# Substitutions in a minibinder against an SCP2 domain-containing protein

The target was an SCP2 domain-containing protein from Pseudomonadota.

Target sequence: MNSSEVMTRLPDLVNQDTALVRRGRWLSNVFLVEAGTTQFLVHVDKGRLLNVEHGPFVMPSWSFAIRASESVWQRFWQPLPAPGDNDIFALRKTGEMSVEGNLQPFMANLIYIKQVLAMPRALMER

Starting binder sequence: SKIKALLRFMESRLPDLNPLDREHYKQFKEIVEFYTDEGYSDDEVIAKVIRVFKEISREYPDIDLDELLEFAESL

All structures and outcomes described here are computational predictions, and none has been tested by experiment.

## The end of binder helix 3 and the adjoining loop

The first variant, Y60H, replaced a binder loop tyrosine that lay against target Arg23 and hydrogen-bonded to its backbone. It scored level with the starting design, which remained the incumbent. His60 only grazed target Arg23, Trp26 and Ala108, and binder Glu59 lost a backbone hydrogen bond to target Arg25. The tyrosine's contacts therefore seemed to bring little net benefit.

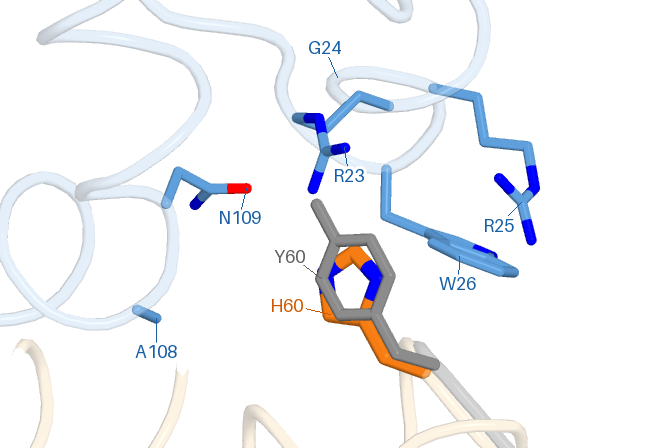
Y60H near target Arg23, Arg25 and Trp26, with the old side chain in gray, the new one in orange and target residues in blue. Each close-up shows one of several predicted models, with close polar atoms joined by dashes; the text follows the consensus of the predictions, so the two can differ.

E59Y altered a glutamate in binder helix 3 that rested on target Trp26 and made backbone hydrogen bonds to Arg25 and Trp26. The prediction was essentially unchanged, and the substitution was not kept. Tyr59 still met Trp26 but lacked those bonds, while binder Gln27 lost its hydrogen bond to target Lys114 and binder Tyr60 its packing against target Arg23. Aromatic contact may have offset these losses.

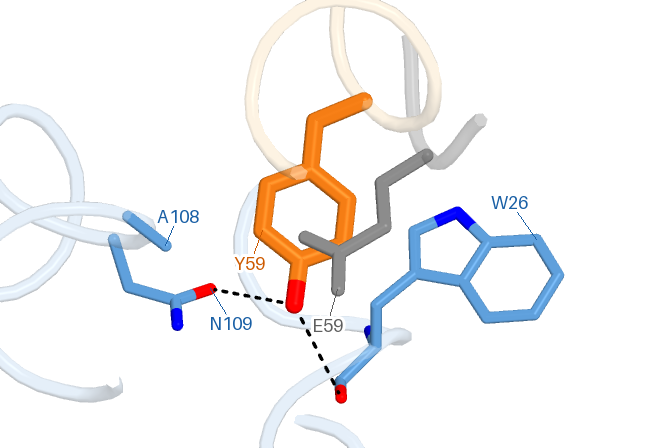
E59Y beside target Trp26, Ala108 and Asn109.

## Binder helices 2 and 3

Q27D+E55Y changed both helices. Binder Gln27 had lain against target Leu110, Ile111 and Lys114, hydrogen-bonding to the lysine, while binder Glu55 had hydrogen-bonded to target Gln104 and touched Ala108. The pair came out behind in the prediction and was dropped. The binder could not be placed reliably, so no new contacts could be assigned. A short, charged aspartate may suit nonpolar neighbours poorly, or tyrosine may have been too bulky at position 55.

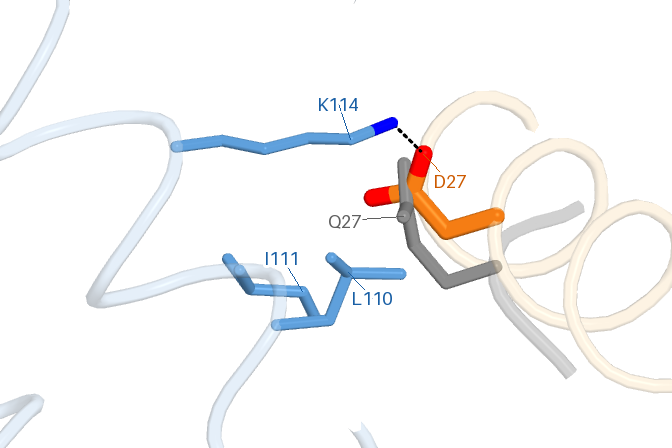
Q27D beside target Leu110, Ile111 and Lys114.

## The binder loop facing target Arg25 and Trp26

Y60F removed the hydroxyl from binder Tyr60, whose partner had been target Arg23. The modelled interaction became stronger, and this variant became the incumbent. Phe60 settled against target Trp26 instead, although binder Glu59 lost its backbone hydrogen bond to target Arg25. Contact between a nonpolar ring and the tryptophan was plausibly worth more than the hydrogen bonds given up.

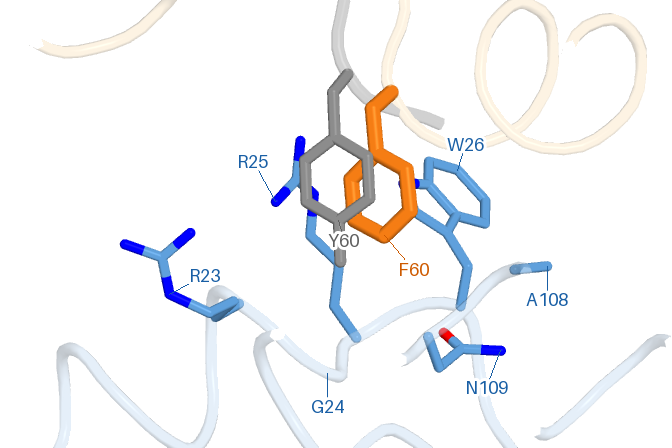
Y60F among target Arg23, Arg25, Trp26 and Ala108.

D62E lengthened a binder loop aspartate that had no persistent contact with the target. This variant scored above the incumbent, so Glu62 was carried forward alongside Phe60. The glutamate formed a salt bridge with target Arg25, probably because the extra methylene group brought the same negative charge within reach.

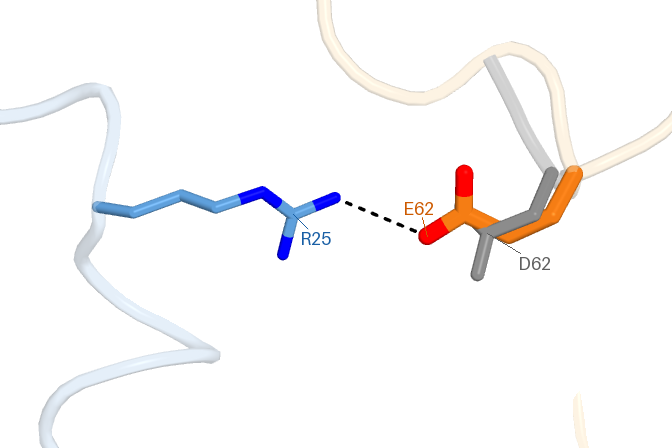
D62E and target Arg25.

## Charged side chains on the binder helices

In E30T+R51Q, two binder charges were removed. Glu30 had formed a salt bridge with target Lys114 and leaned on Phe89, close to the like charge of Asp87, and Arg51 had made a backbone hydrogen bond to target Gln104. The variant was far inferior by the score and was discarded. Thr30 kept only the Phe89 contact and Gln51 scarcely reached Gln104, though binder Gln27 regained its hydrogen bond to Lys114. Losing the salt bridge may have outweighed any relief from repulsion, but the two substitutions' shares were not resolved.

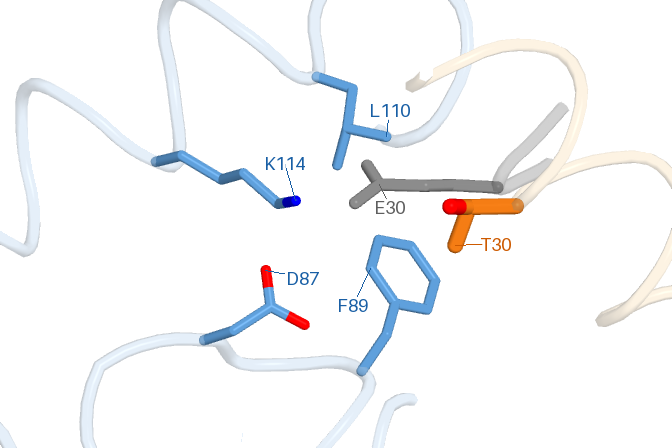
E30T with target Asp87, Phe89, Leu110 and Lys114.

## Contacts with target Trp26 and Gln104

F60H put histidine in place of binder Phe60, which by then rested on target Arg25 and Trp26. Predicted affinity fell, and phenylalanine stayed. His60 made only glancing contact with target Arg23 and Trp26, and binder His24 lost its contact with target Ile111. In this background, the smaller, more polar ring apparently covered the target loop less well.

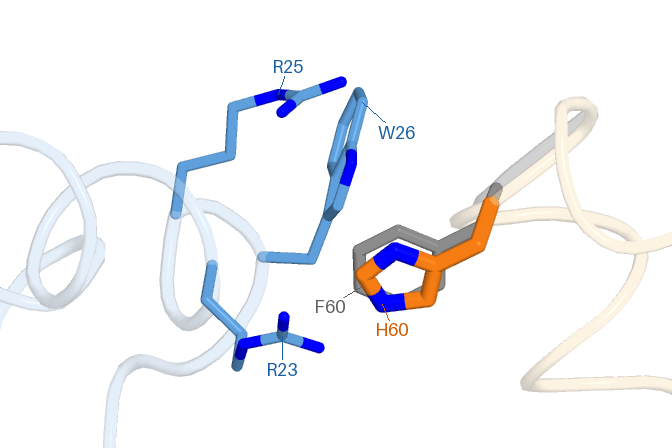
F60H near target Arg23, Arg25 and Trp26.

R51T changed binder Arg51 alone, the residue with a backbone hydrogen bond to target Gln104. It scored below the incumbent and was not retained. Like the earlier glutamine, Thr51 hardly touched Gln104. A backbone bond does not require a particular side chain, so the effect may have been indirect, with the long, helix-favouring arginine holding this segment in position better than either replacement.

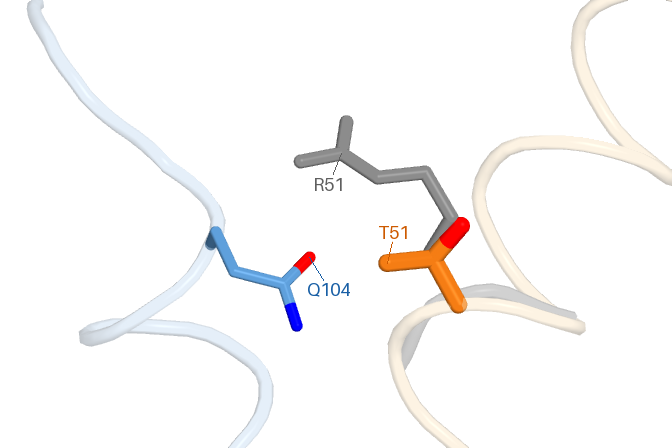
R51T and target Gln104.

E23Y+E59V replaced binder Glu23, which touched target Ile111, and binder Glu59, which lay against target Trp26 and made a backbone hydrogen bond to it. The modelled interaction weakened, leaving the incumbent in place. Tyr23 found no lasting partner, and Val59 touched Trp26 without the hydrogen bond. Binder Arg58 also came against Trp26, while binder Phe60 left target Arg25 and Trp26 for Arg23. That rearrangement may have cost more than was recovered by a renewed hydrogen bond from binder Gln27 to target Lys114, although neither substitution was examined alone.

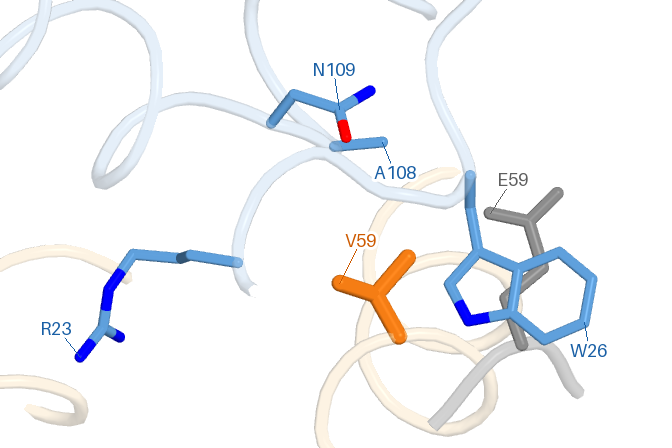
E59V near target Arg23, Trp26, Ala108 and Asn109.

## The target surface from Gln104 to Lys114

Q27Y+E55Q altered binder Gln27, then in contact with target Leu110 and Ile111, and binder Glu55, which hydrogen-bonded to target Gln104 and touched Ala108. The pair came out far ahead in the prediction, and both substitutions joined Phe60 and Glu62 in the new incumbent. Tyr27 spread across Leu110, Ile111 and also Lys114, while Gln55 kept the glutamate's contacts. The ring offered more surface for packing, and a neutral amide is generally easier to withdraw from water than a carboxylate. Either could have contributed.

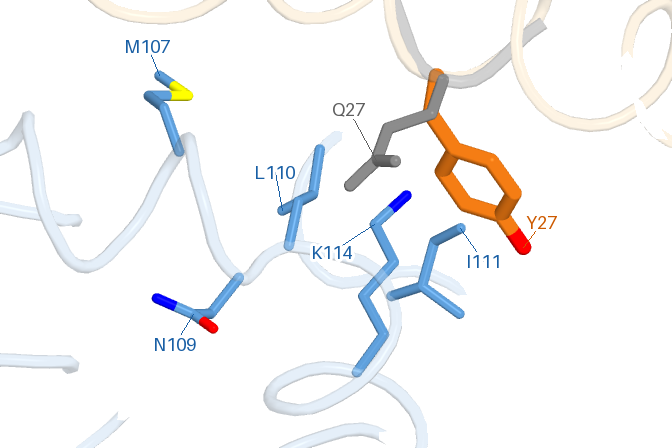
Q27Y beside target Met107, Leu110, Ile111 and Lys114.

## Binder helix 2 and loop position 60

Y27A+F60H replaced binder Tyr27, which covered target Leu110, Ile111 and Lys114, and binder Phe60, which covered target Arg25 and Trp26. The score barely moved, and the incumbent was kept. Ala27 touched only Ile111, and His60 merely brushed target Arg23, Arg25 and Trp26. Binder Glu23, however, gained a salt bridge with Arg23 and contact with Ile111, which may have compensated.

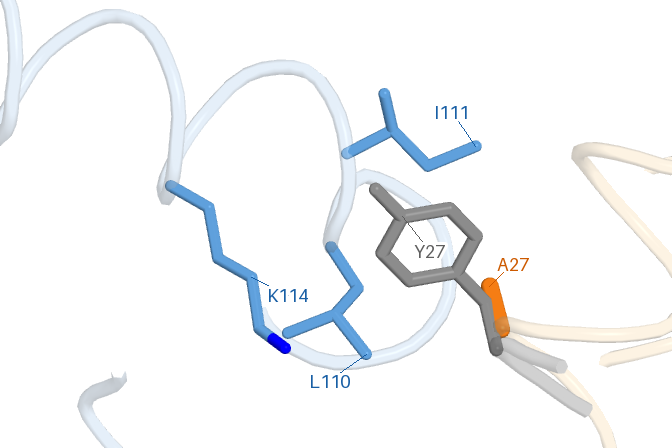
Y27A with target Leu110, Ile111 and Lys114.

K29I+F60H combined a substitution at binder Lys29, which had no stable target contact, with the same replacement of the phenylalanine lying on target Arg25 and Trp26. The variant scored about even with the incumbent and was not adopted. Ile29 gained no partner, His60 again only skimmed the target loop, and binder His24 lost contact with target Ile111. The contacts did not explain why histidine was tolerated here after being unfavourable earlier.

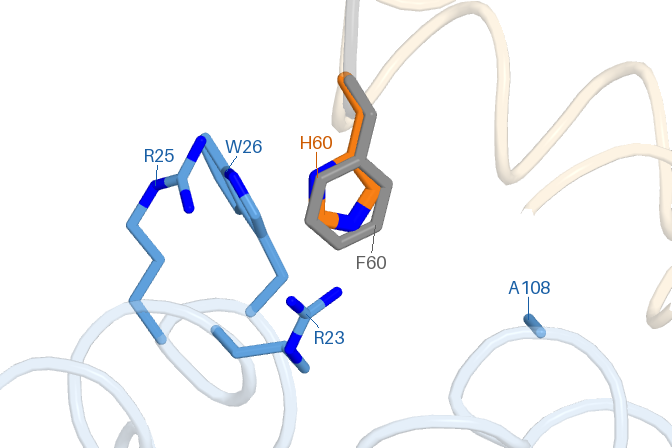
F60H among target Arg23, Arg25, Trp26 and Ala108.

Y27A alone removed the binder ring that lay across target Leu110, Ile111 and Lys114. Expected affinity was about the same, and Tyr27 remained in the incumbent. Ala27 again kept only Ile111, while binder Glu23 engaged target Arg23 and Ile111 as before. The tyrosine was thus dispensable in the model. This pointed towards E55Q as the source of the earlier large gain without establishing it, since Glu23 may have masked the loss of the ring.

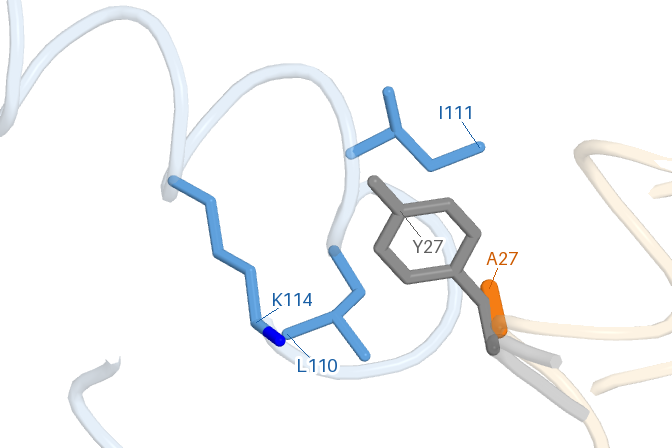
Y27A next to target Leu110, Ile111 and Lys114.

## Binder helix 3 and the loop beyond it

Q55A+E62Q replaced binder Gln55, which hydrogen-bonded to target Gln104 and rested on Ala108, and binder Glu62, by then only marginally in contact with target Arg25. The modelled interaction became much weaker, and the variant was rejected. No dependable arrangement of the complex emerged. Alanine cannot make the side-chain hydrogen bond and glutamine lacks the charge that attracts arginine, so either loss could have mattered.

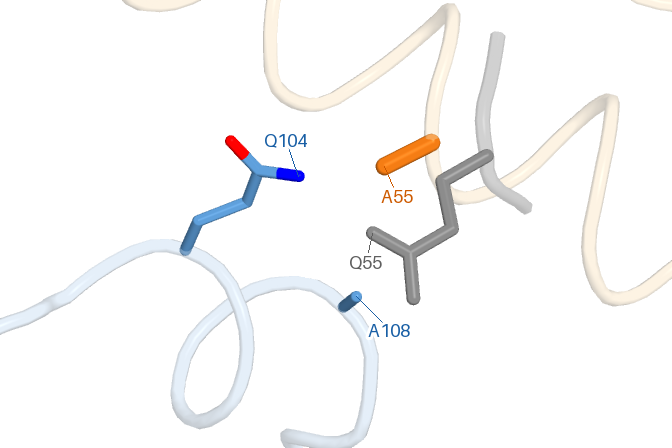
Q55A with target Gln104 and Ala108.

F60V exchanged the binder ring resting on target Arg25 and Trp26 for a small, branched side chain. It scored far below the incumbent, which kept Phe60. Val60 made no sustained contact with the target. Taken with the tyrosine and histidine variants, this suggested that the position needed the reach and flat face of a ring, and that hydrophobicity alone was insufficient.

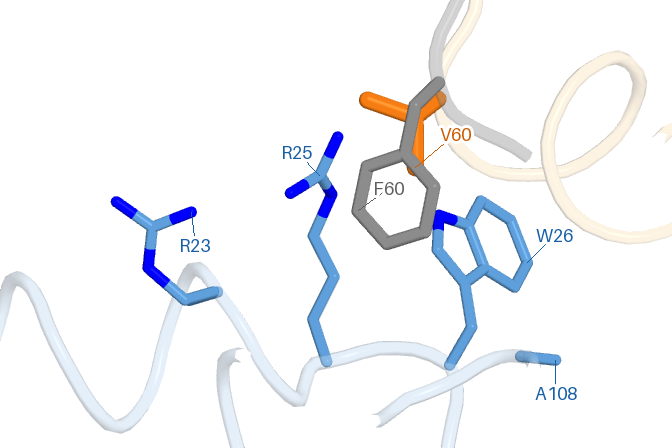
F60V near target Arg23, Arg25, Trp26 and Ala108.

I63V shortened a binder loop isoleucine that had no regular contact with the target. The prediction showed no appreciable change, and the incumbent stood. Val63 likewise stayed clear of the interface, where the missing methyl group presumably mattered little.

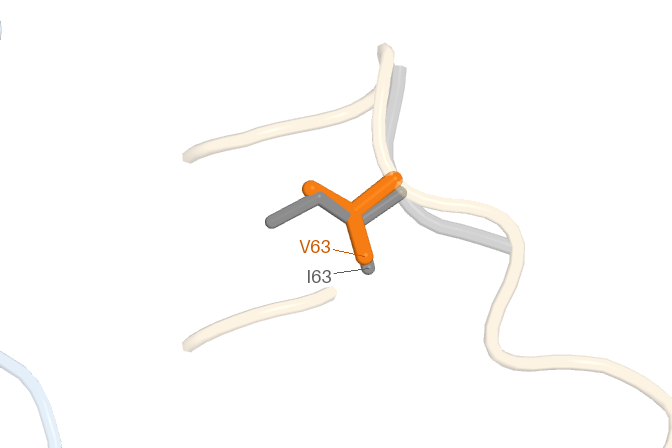
I63V, with no target residue close enough to be drawn.

## What the target favoured in a binder

The best design overall carried Q27Y+E55Q+Y60F+D62E. It scored far above the starting design, and its interface was predicted with confidence.

Final binder sequence: SKIKALLRFMESRLPDLNPLDREHYKYFKEIVEFYTDEGYSDDEVIAKVIRVFKQISREFPEIDLDELLEFAESL

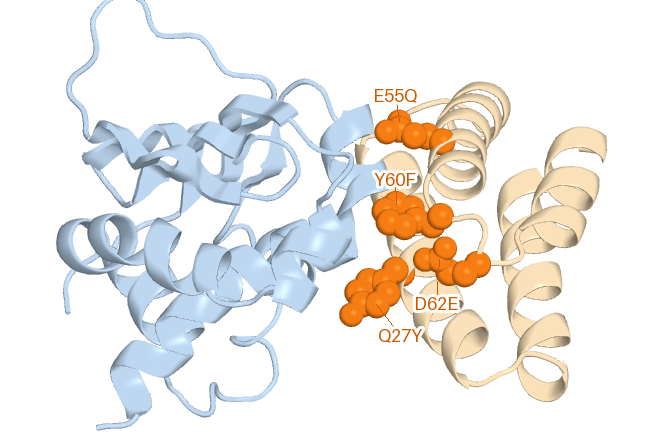
The whole final complex, with the target in pale blue, the binder in pale orange and side chains that differ from the start as orange spheres.

The modelled interface rested on a largely nonpolar centre. Binder Ile31, Phe34, Tyr35 and Val52 gathered around target Met107, with Phe34 also reaching target Phe89, Arg92, Val99 and Leu103. Binder Ile56 met target Ala108, binder His24 met target Ile111, and binder Asp37 and Glu38 formed salt bridges with target Arg92. These binder positions were never varied, so their importance was inferred from contacts alone.

Around that centre, the predictions favoured an aromatic ring at binder position 60, preferably phenylalanine against target Arg25 and Trp26, although histidine was tolerated in some backgrounds. They also favoured binder Arg51 and, probably, a neutral amide at position 55, both facing target Gln104. Glutamate was preferred to aspartate at position 62, though its salt bridge did not persist in the final model. Position 27 accepted tyrosine or alanine, and positions 29 and 63 tolerated the substitutions tried.

The predictions disfavoured valine at binder position 60 strongly and threonine at position 51 plainly. With less certainty, because the evidence came from paired substitutions, they argued for keeping binder Glu30 opposite target Lys114 and binder Glu59 beside target Trp26, and for avoiding tyrosine at position 23, aspartate at 27, alanine or tyrosine at 55, and loss of the negative charge at 62.